Side-chain swaps in a minibinder against the ribonuclease P protein

The target is the ribonuclease P protein component from Moraxella.

Target sequence: MTSPQSTPPFCFTKAQRLLSPNDFKRVFDNPVKKIHSEHLLLFVQTGMPEQTHARLGLAITKKKVKLAVMRNRLKRLTREQFRHTAPMLGVVDVVLIVKKNYTKETDLHGELTHIFEKLSTLFPVDNSQ

Starting binder sequence: DEEDELNFDFDFEPENPKQEAGAQYAMYKYMYKKAKKKGGKAAKKKQKRALRMMKKLKKIMAQ

All structures and binding effects described here are computed predictions, not laboratory measurements.

Round 1 swaps F to K at position 10 and G to L at position 22 of the starting binder, the first working design, which has no reliable placement on the target and so no assignable contacts. The predicted interface is likely worse than the working design's. The variant is also unplaced, so contacts offer no explanation.

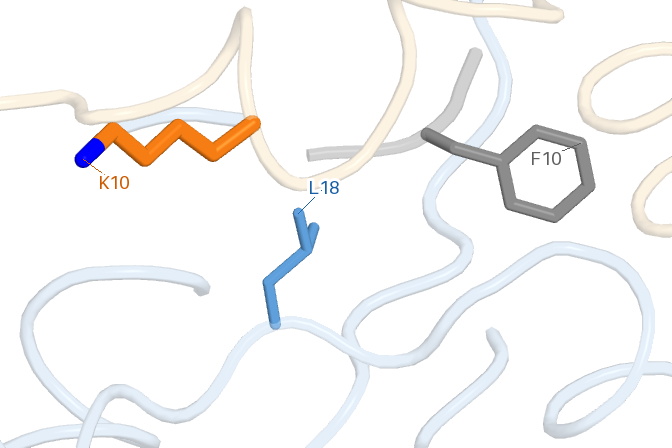
F to K at position 10 near target L18, with the old side chain gray, the new one orange and the target blue. The close-ups each come from a single predicted structure, whose polar contacts are dashed; the text counts only contacts that most of the models share.

Round 2 swaps F to S at position 8, in the binder's strand, and D to W at position 11, in the following loop, both without defined contacts. With these swaps, the modelled interaction is undermined. No dependable pose emerges to show why.

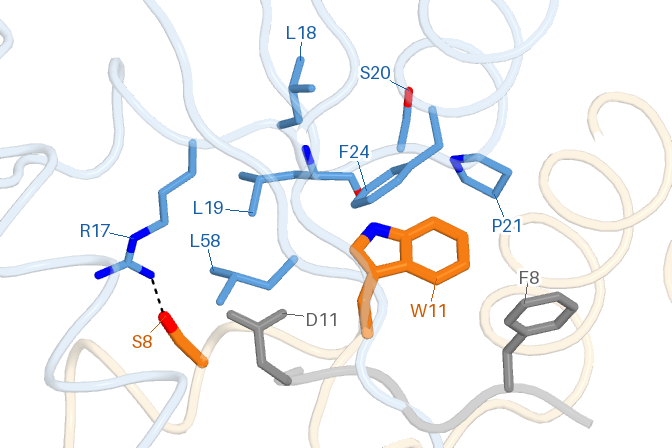
F to S at position 8 and D to W at position 11, with target R17 to P21, F24 and L58.

Round 3 swaps F to Q at position 12, a loop residue with no assigned partner. The predicted consequence is weakened binding. Placement stays uncertain, though the result suggests that the aromatic ring is useful.

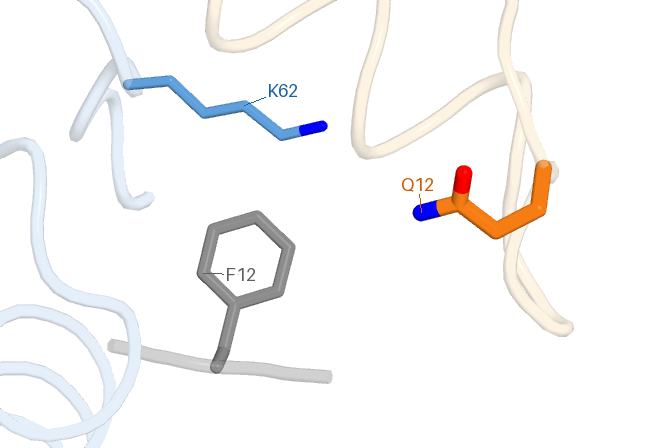
F to Q at position 12, with target K62.

Round 4 swaps E to V at position 2 and N to W at position 7, loop residues whose contacts are likewise unknown. Judged against the working design, the pair confers essentially no change in predicted binding. The pose remains unresolved, and the starting sequence is retained.

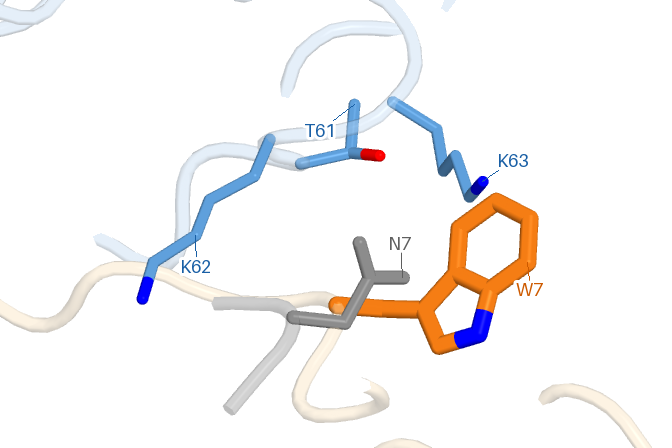
N to W at position 7, with target T61, K62 and K63.

Round 5 swaps D to E at position 9 and D to L at position 11, neither with established contacts. The predicted interface is far better, and this variant becomes the working design. Binder E9 and L11 form backbone hydrogen bonds with target I60 and L58, respectively, as in strand pairing. E9 also makes salt bridges with target R71 and K75, while L11 lies against target L56, L58, K75 and R79. The longer acid probably reaches the basic groups more easily, and leucine suits a site of leucines and the aliphatic stems of basic residues. Neither swap is tested alone.

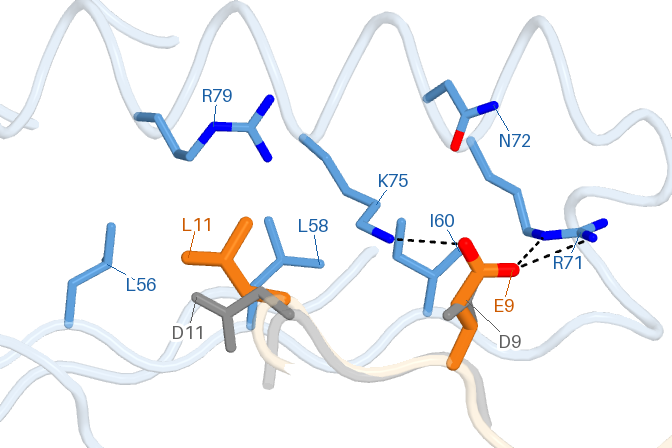
D to E at position 9 and D to L at position 11, with target L56, L58, I60, R71, K75 and R79.

Round 6 swaps L to D at position 11, in that site, and G to A at position 22, a first-helix residue that grazes target P21. Owing to these swaps, the computed interaction is severely undermined. Binder D11 keeps its backbone bond and packing with target L58 but loses L56, K75 and R79, while binder A22 rests on target P21. Nonpolar packing at position 11 appears to matter more than a charge complementary to the nearby basic residues.

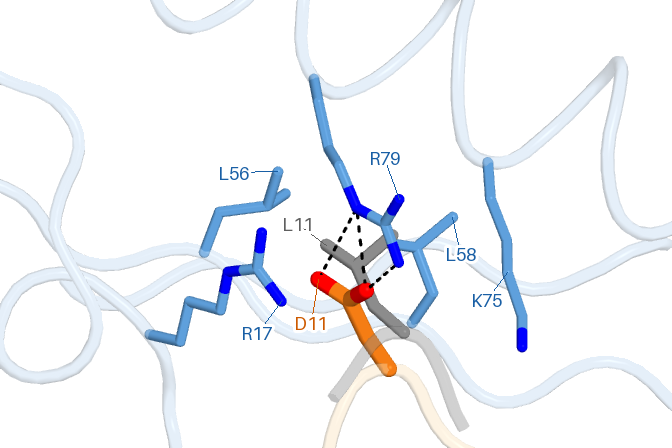
L to D at position 11, with target L56, L58, K75 and R79.

Round 7 swaps L to W at position 11, beside target L56 and L58, and M to L at position 27, which contacts target F28 and A59. The expected consequence is greatly weakened binding. The binder no longer has a reliable pose. Tryptophan may be too large, or branched leucine may fit less well than flexible methionine.

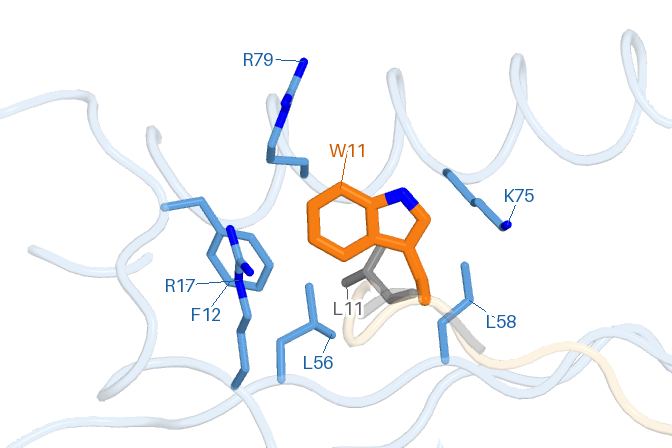
L to W at position 11, with target F12, R17, L56, L58, K75 and R79.

Round 8 swaps N to E at position 7, whose backbone bonds to that of target K62, and A to F at position 23, which touches target F24. Relative to the working design, the pair confers improved predicted binding and is carried forward. Binder E7 keeps the backbone bond, hydrogen bonds to target T61 and contacts K63. Binder F23 spreads across target L19, S20, P21 and F24, and binder Q19 gains a hydrogen bond to the target L19 backbone. Both the ring's wider coverage and an acid near lysines plausibly contribute.

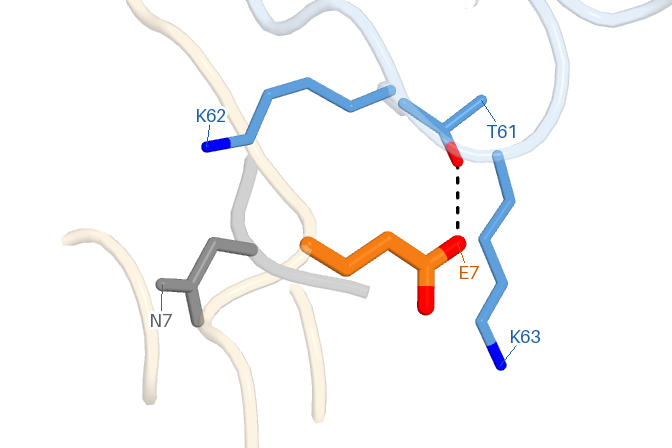
N to E at position 7, with target T61, K62 and K63.

Round 9 swaps A to V at position 26, where alanine only brushes target P21, F24 and K25. The modelled interface is likely better, and the swap joins the working design. Valine packs against those residues and target F28, and binder K29 is no longer close to the like charge of target K25. A modest gain in nonpolar bulk probably fills a gap against the target's helical surface.

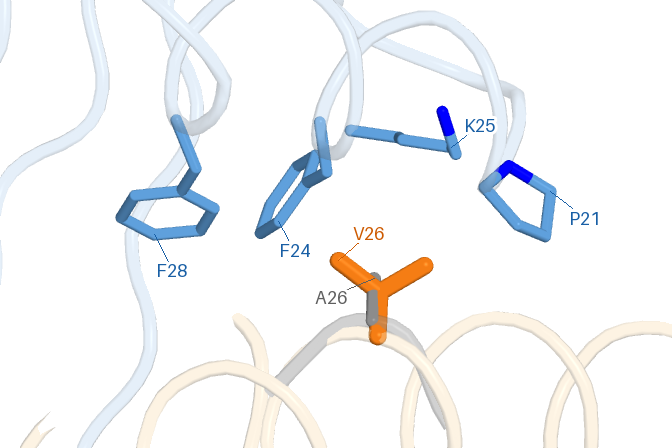
A to V at position 26, with target P21, F24, K25 and F28.

Round 10 swaps E to D at position 9, the partner of target R71 and K75, and F to H at position 23, which covers target L19, S20, P21 and F24. With these changes, the predicted interaction is undermined. Binder D9 preserves both salt bridges. H23 hydrogen bonds to the target L19 backbone but packs only against P21 and F24, and binder E7 shifts from target T61 and K63 to K62. Reduced packing is a likelier cause than lost charge pairing, which also suggests that glutamate's reach is not the main gain in round 5.

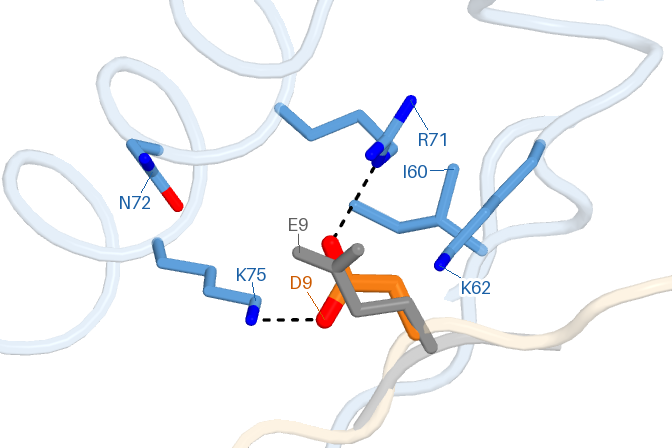
E to D at position 9, with target I60, K62, R71 and K75.

Round 11 swaps F to L at position 12, which lies against the target's own F12 and R17, and G to M at position 22, at the edge of target P21. The computed consequence is much weaker binding. No trustworthy pose remains, so loss of the ring cannot be separated from possible crowding by methionine.

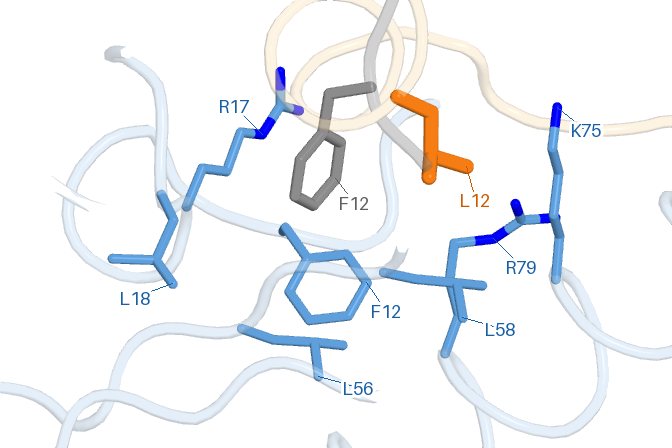
F to L at position 12, overlaid on the earlier pose, with target F12, R17 and L18.

Round 12 swaps F to Q at position 10 and E to Q at position 13. Binder F10 contacts target F24 and A59 and bonds through its backbone to K75, whereas binder E13 has no consistent partner. Against the working design, the pair confers sharply diminished predicted binding. Q10 only skims target L58 and K75, Q13 remains unengaged, and hydrogen bonds from binder L6 and Q19 disappear. Removing the hydrophobic ring is the likely cause.

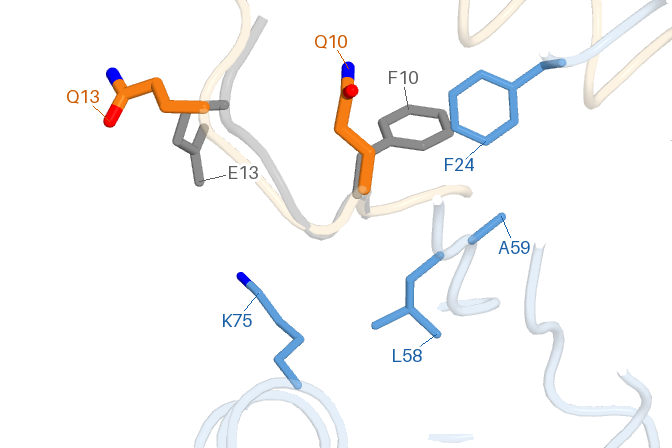
F to Q at position 10 and E to Q at position 13, with target F24, L58, A59 and K75.

Round 13 swaps F to W at position 10, next to target F24 and A59, and V to F at position 26, which meets target P21, F24, K25 and F28. The predicted interface is likely worse than the working design's. Both larger residues lose target F24, suggesting that they fit poorly around it. A new salt bridge from binder K29 to target D29 apparently does not compensate.

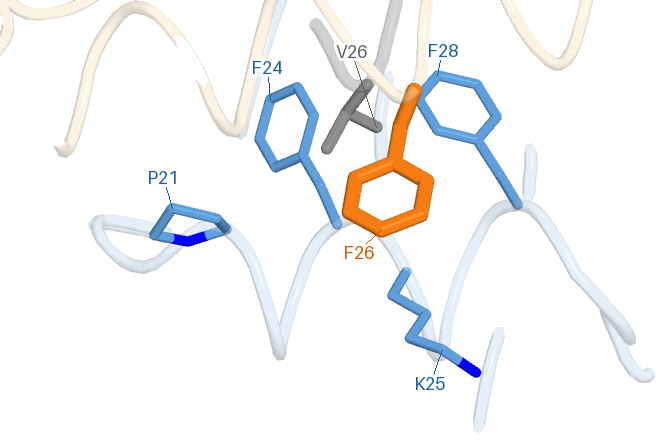
V to F at position 26, with target P21, F24, K25 and F28.

Round 14 swaps E to D at position 7, which runs along target T61 to K63, and Q to E at position 19, which bonds to the target L19 backbone. Due to these swaps, the modelled interaction is reinforced, and both enter the working design. Binder D7 retains the backbone bond to target K62 and gains a salt bridge with K63. Binder E19 trades its hydrogen bond for contact with target P21, and binder F12 moves from target F12 and R17 to L18. The shorter acid may align better with the lysine, although added negative charge could also suit this basic target.

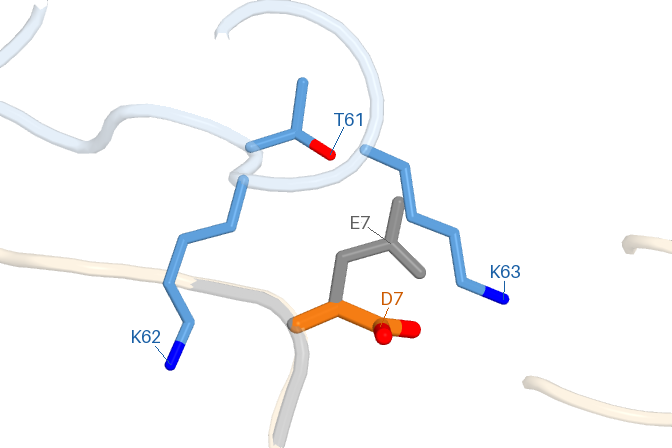
E to D at position 7, with target T61, K62 and K63.

Round 15 swaps E to L at position 9, which pairs with target R71 and K75, and G to Y at position 22, marginally in contact with target P21. The predicted consequence is a large loss of binding. The binder cannot be placed with confidence. Leucine cannot form the salt bridges, and tyrosine may obstruct the helix's approach.

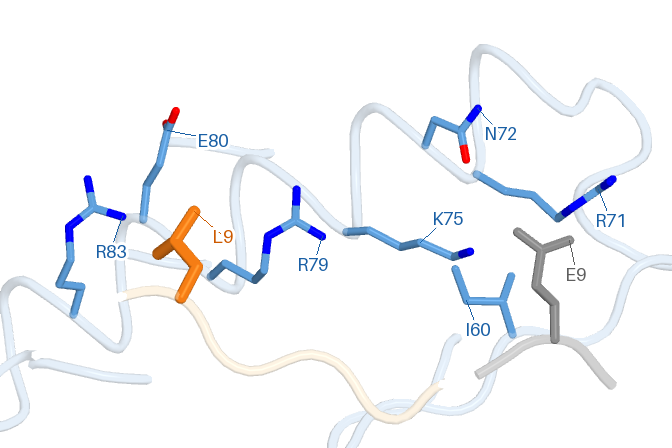
E to L at position 9, overlaid on the earlier pose, with target I60, R71, K75 and R79.

Round 16 swaps L to W at position 11, seated among target L56, L58, K75 and R79, and V to F at position 26, against target F24, K25 and F28. Compared with the working design, the pair confers greatly diminished computed binding. W11 additionally reaches target F12 and T78 but loses the backbone bond to L58, while binder F26 gains target P21 and gives up F24 and F28. The extra bulk seems to disturb both strand pairing and helix packing.

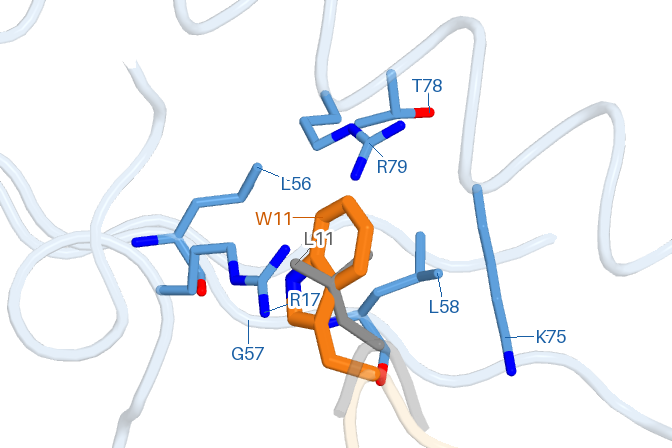
L to W at position 11, with target L56, L58, K75, T78 and R79.

Round 17 swaps E to P at position 9, bonded to target I60, R71 and K75, and K to R at position 34, near the like charge of target K64. The predicted interface is far worse, with no dependable pose. Proline lacks both the acid and the backbone NH used in strand pairing, making it a likelier cause than the charge-conserving arginine.

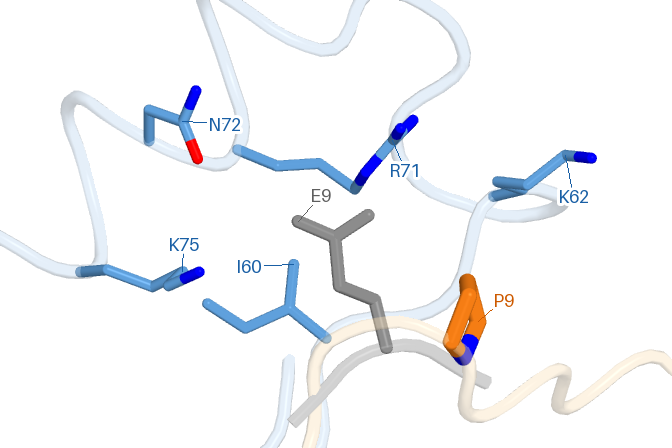
E to P at position 9, with target I60, K62, R71 and K75.

Round 18 swaps M to E at position 27, which contacts target F24, F28 and A59, and Y to I at position 30, which contacts target F28, F43 and I97. As a result, the modelled interaction is severely undermined. Placement becomes uncertain. Burying a charge in this nonpolar patch is probably costly, and isoleucine may not span the surface that tyrosine covers.

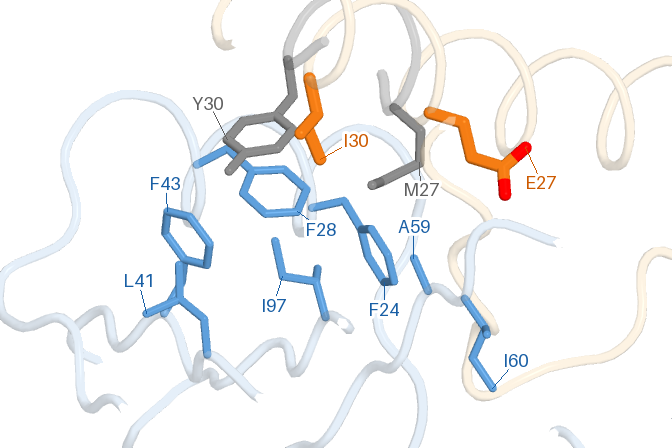
M to E at position 27 and Y to I at position 30, overlaid on the earlier pose, with target F24, F28, F43, A59 and I97.

Round 19 swaps F to Q at position 23, over target L19, S20, P21 and F24, and R to Y at position 49, a second-helix residue near target K63. The expected consequence is much weaker binding. Q23 keeps none of the ring's packing and only hydrogen bonds to the target L19 backbone, while binder Y49 finds no lasting contact. The lost packing probably outweighs any relief of charge repulsion.

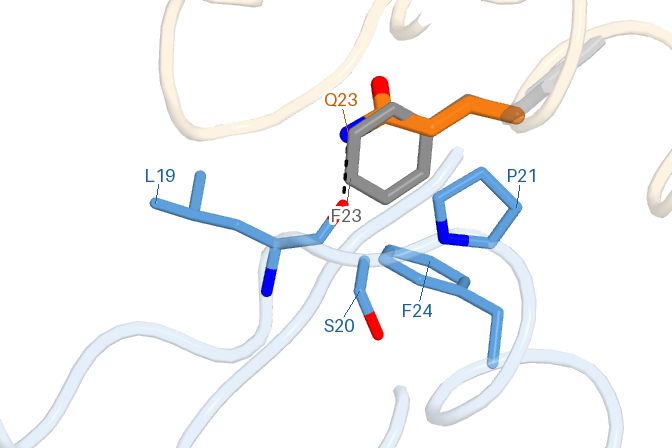
F to Q at position 23, with target L19, S20, P21 and F24.

The best design overall is the working design from round 14, which differs from the start by D7, E9, L11, E19, F23 and V26. It has a confidently modelled interface and is predicted to bind far better than the starting binder.

Final binder sequence: DEEDELDFEFLFEPENPKEEAGFQYVMYKYMYKKAKKKGGKAAKKKQKRALRMMKKLKKIMAQ

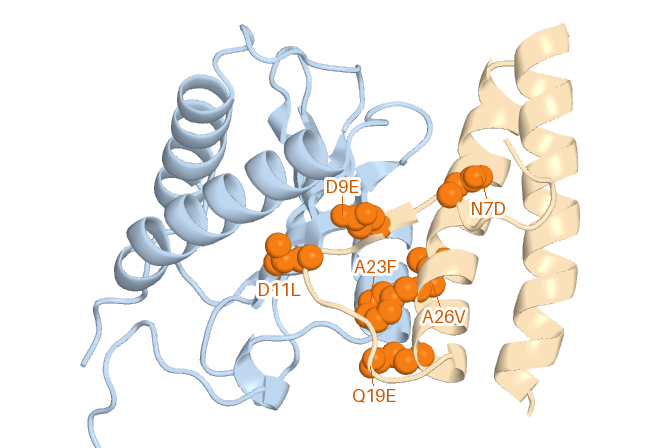
The final complex, with the target pale blue, the binder pale orange and side chains that differ from the start as orange spheres.

The predictions favor a binder that pairs its backbone with target L58, I60 and K62 through positions 11, 9 and 7. Along this segment they favor aspartate at 7 for target K63, an acid at 9 for target R71 and K75, phenylalanine at 10 and 12, and leucine at 11. On the helix, they favor nonpolar coverage of the surface around target F24 and F28, with phenylalanine at 23, compact valine at 26, methionine at 27 and tyrosine at 30. Among the gains, only that of valine is isolated by a single swap.

The predictions disfavor proline or leucine at 9, polar replacements at 10, 11, 12, 23 and 27, and oversized rings at 10, 11 and 26, although most of this evidence comes from paired swaps. Every variant that replaces binder G22 also fares worse in the model, but always alongside another change, so a preference for glycine there remains tentative.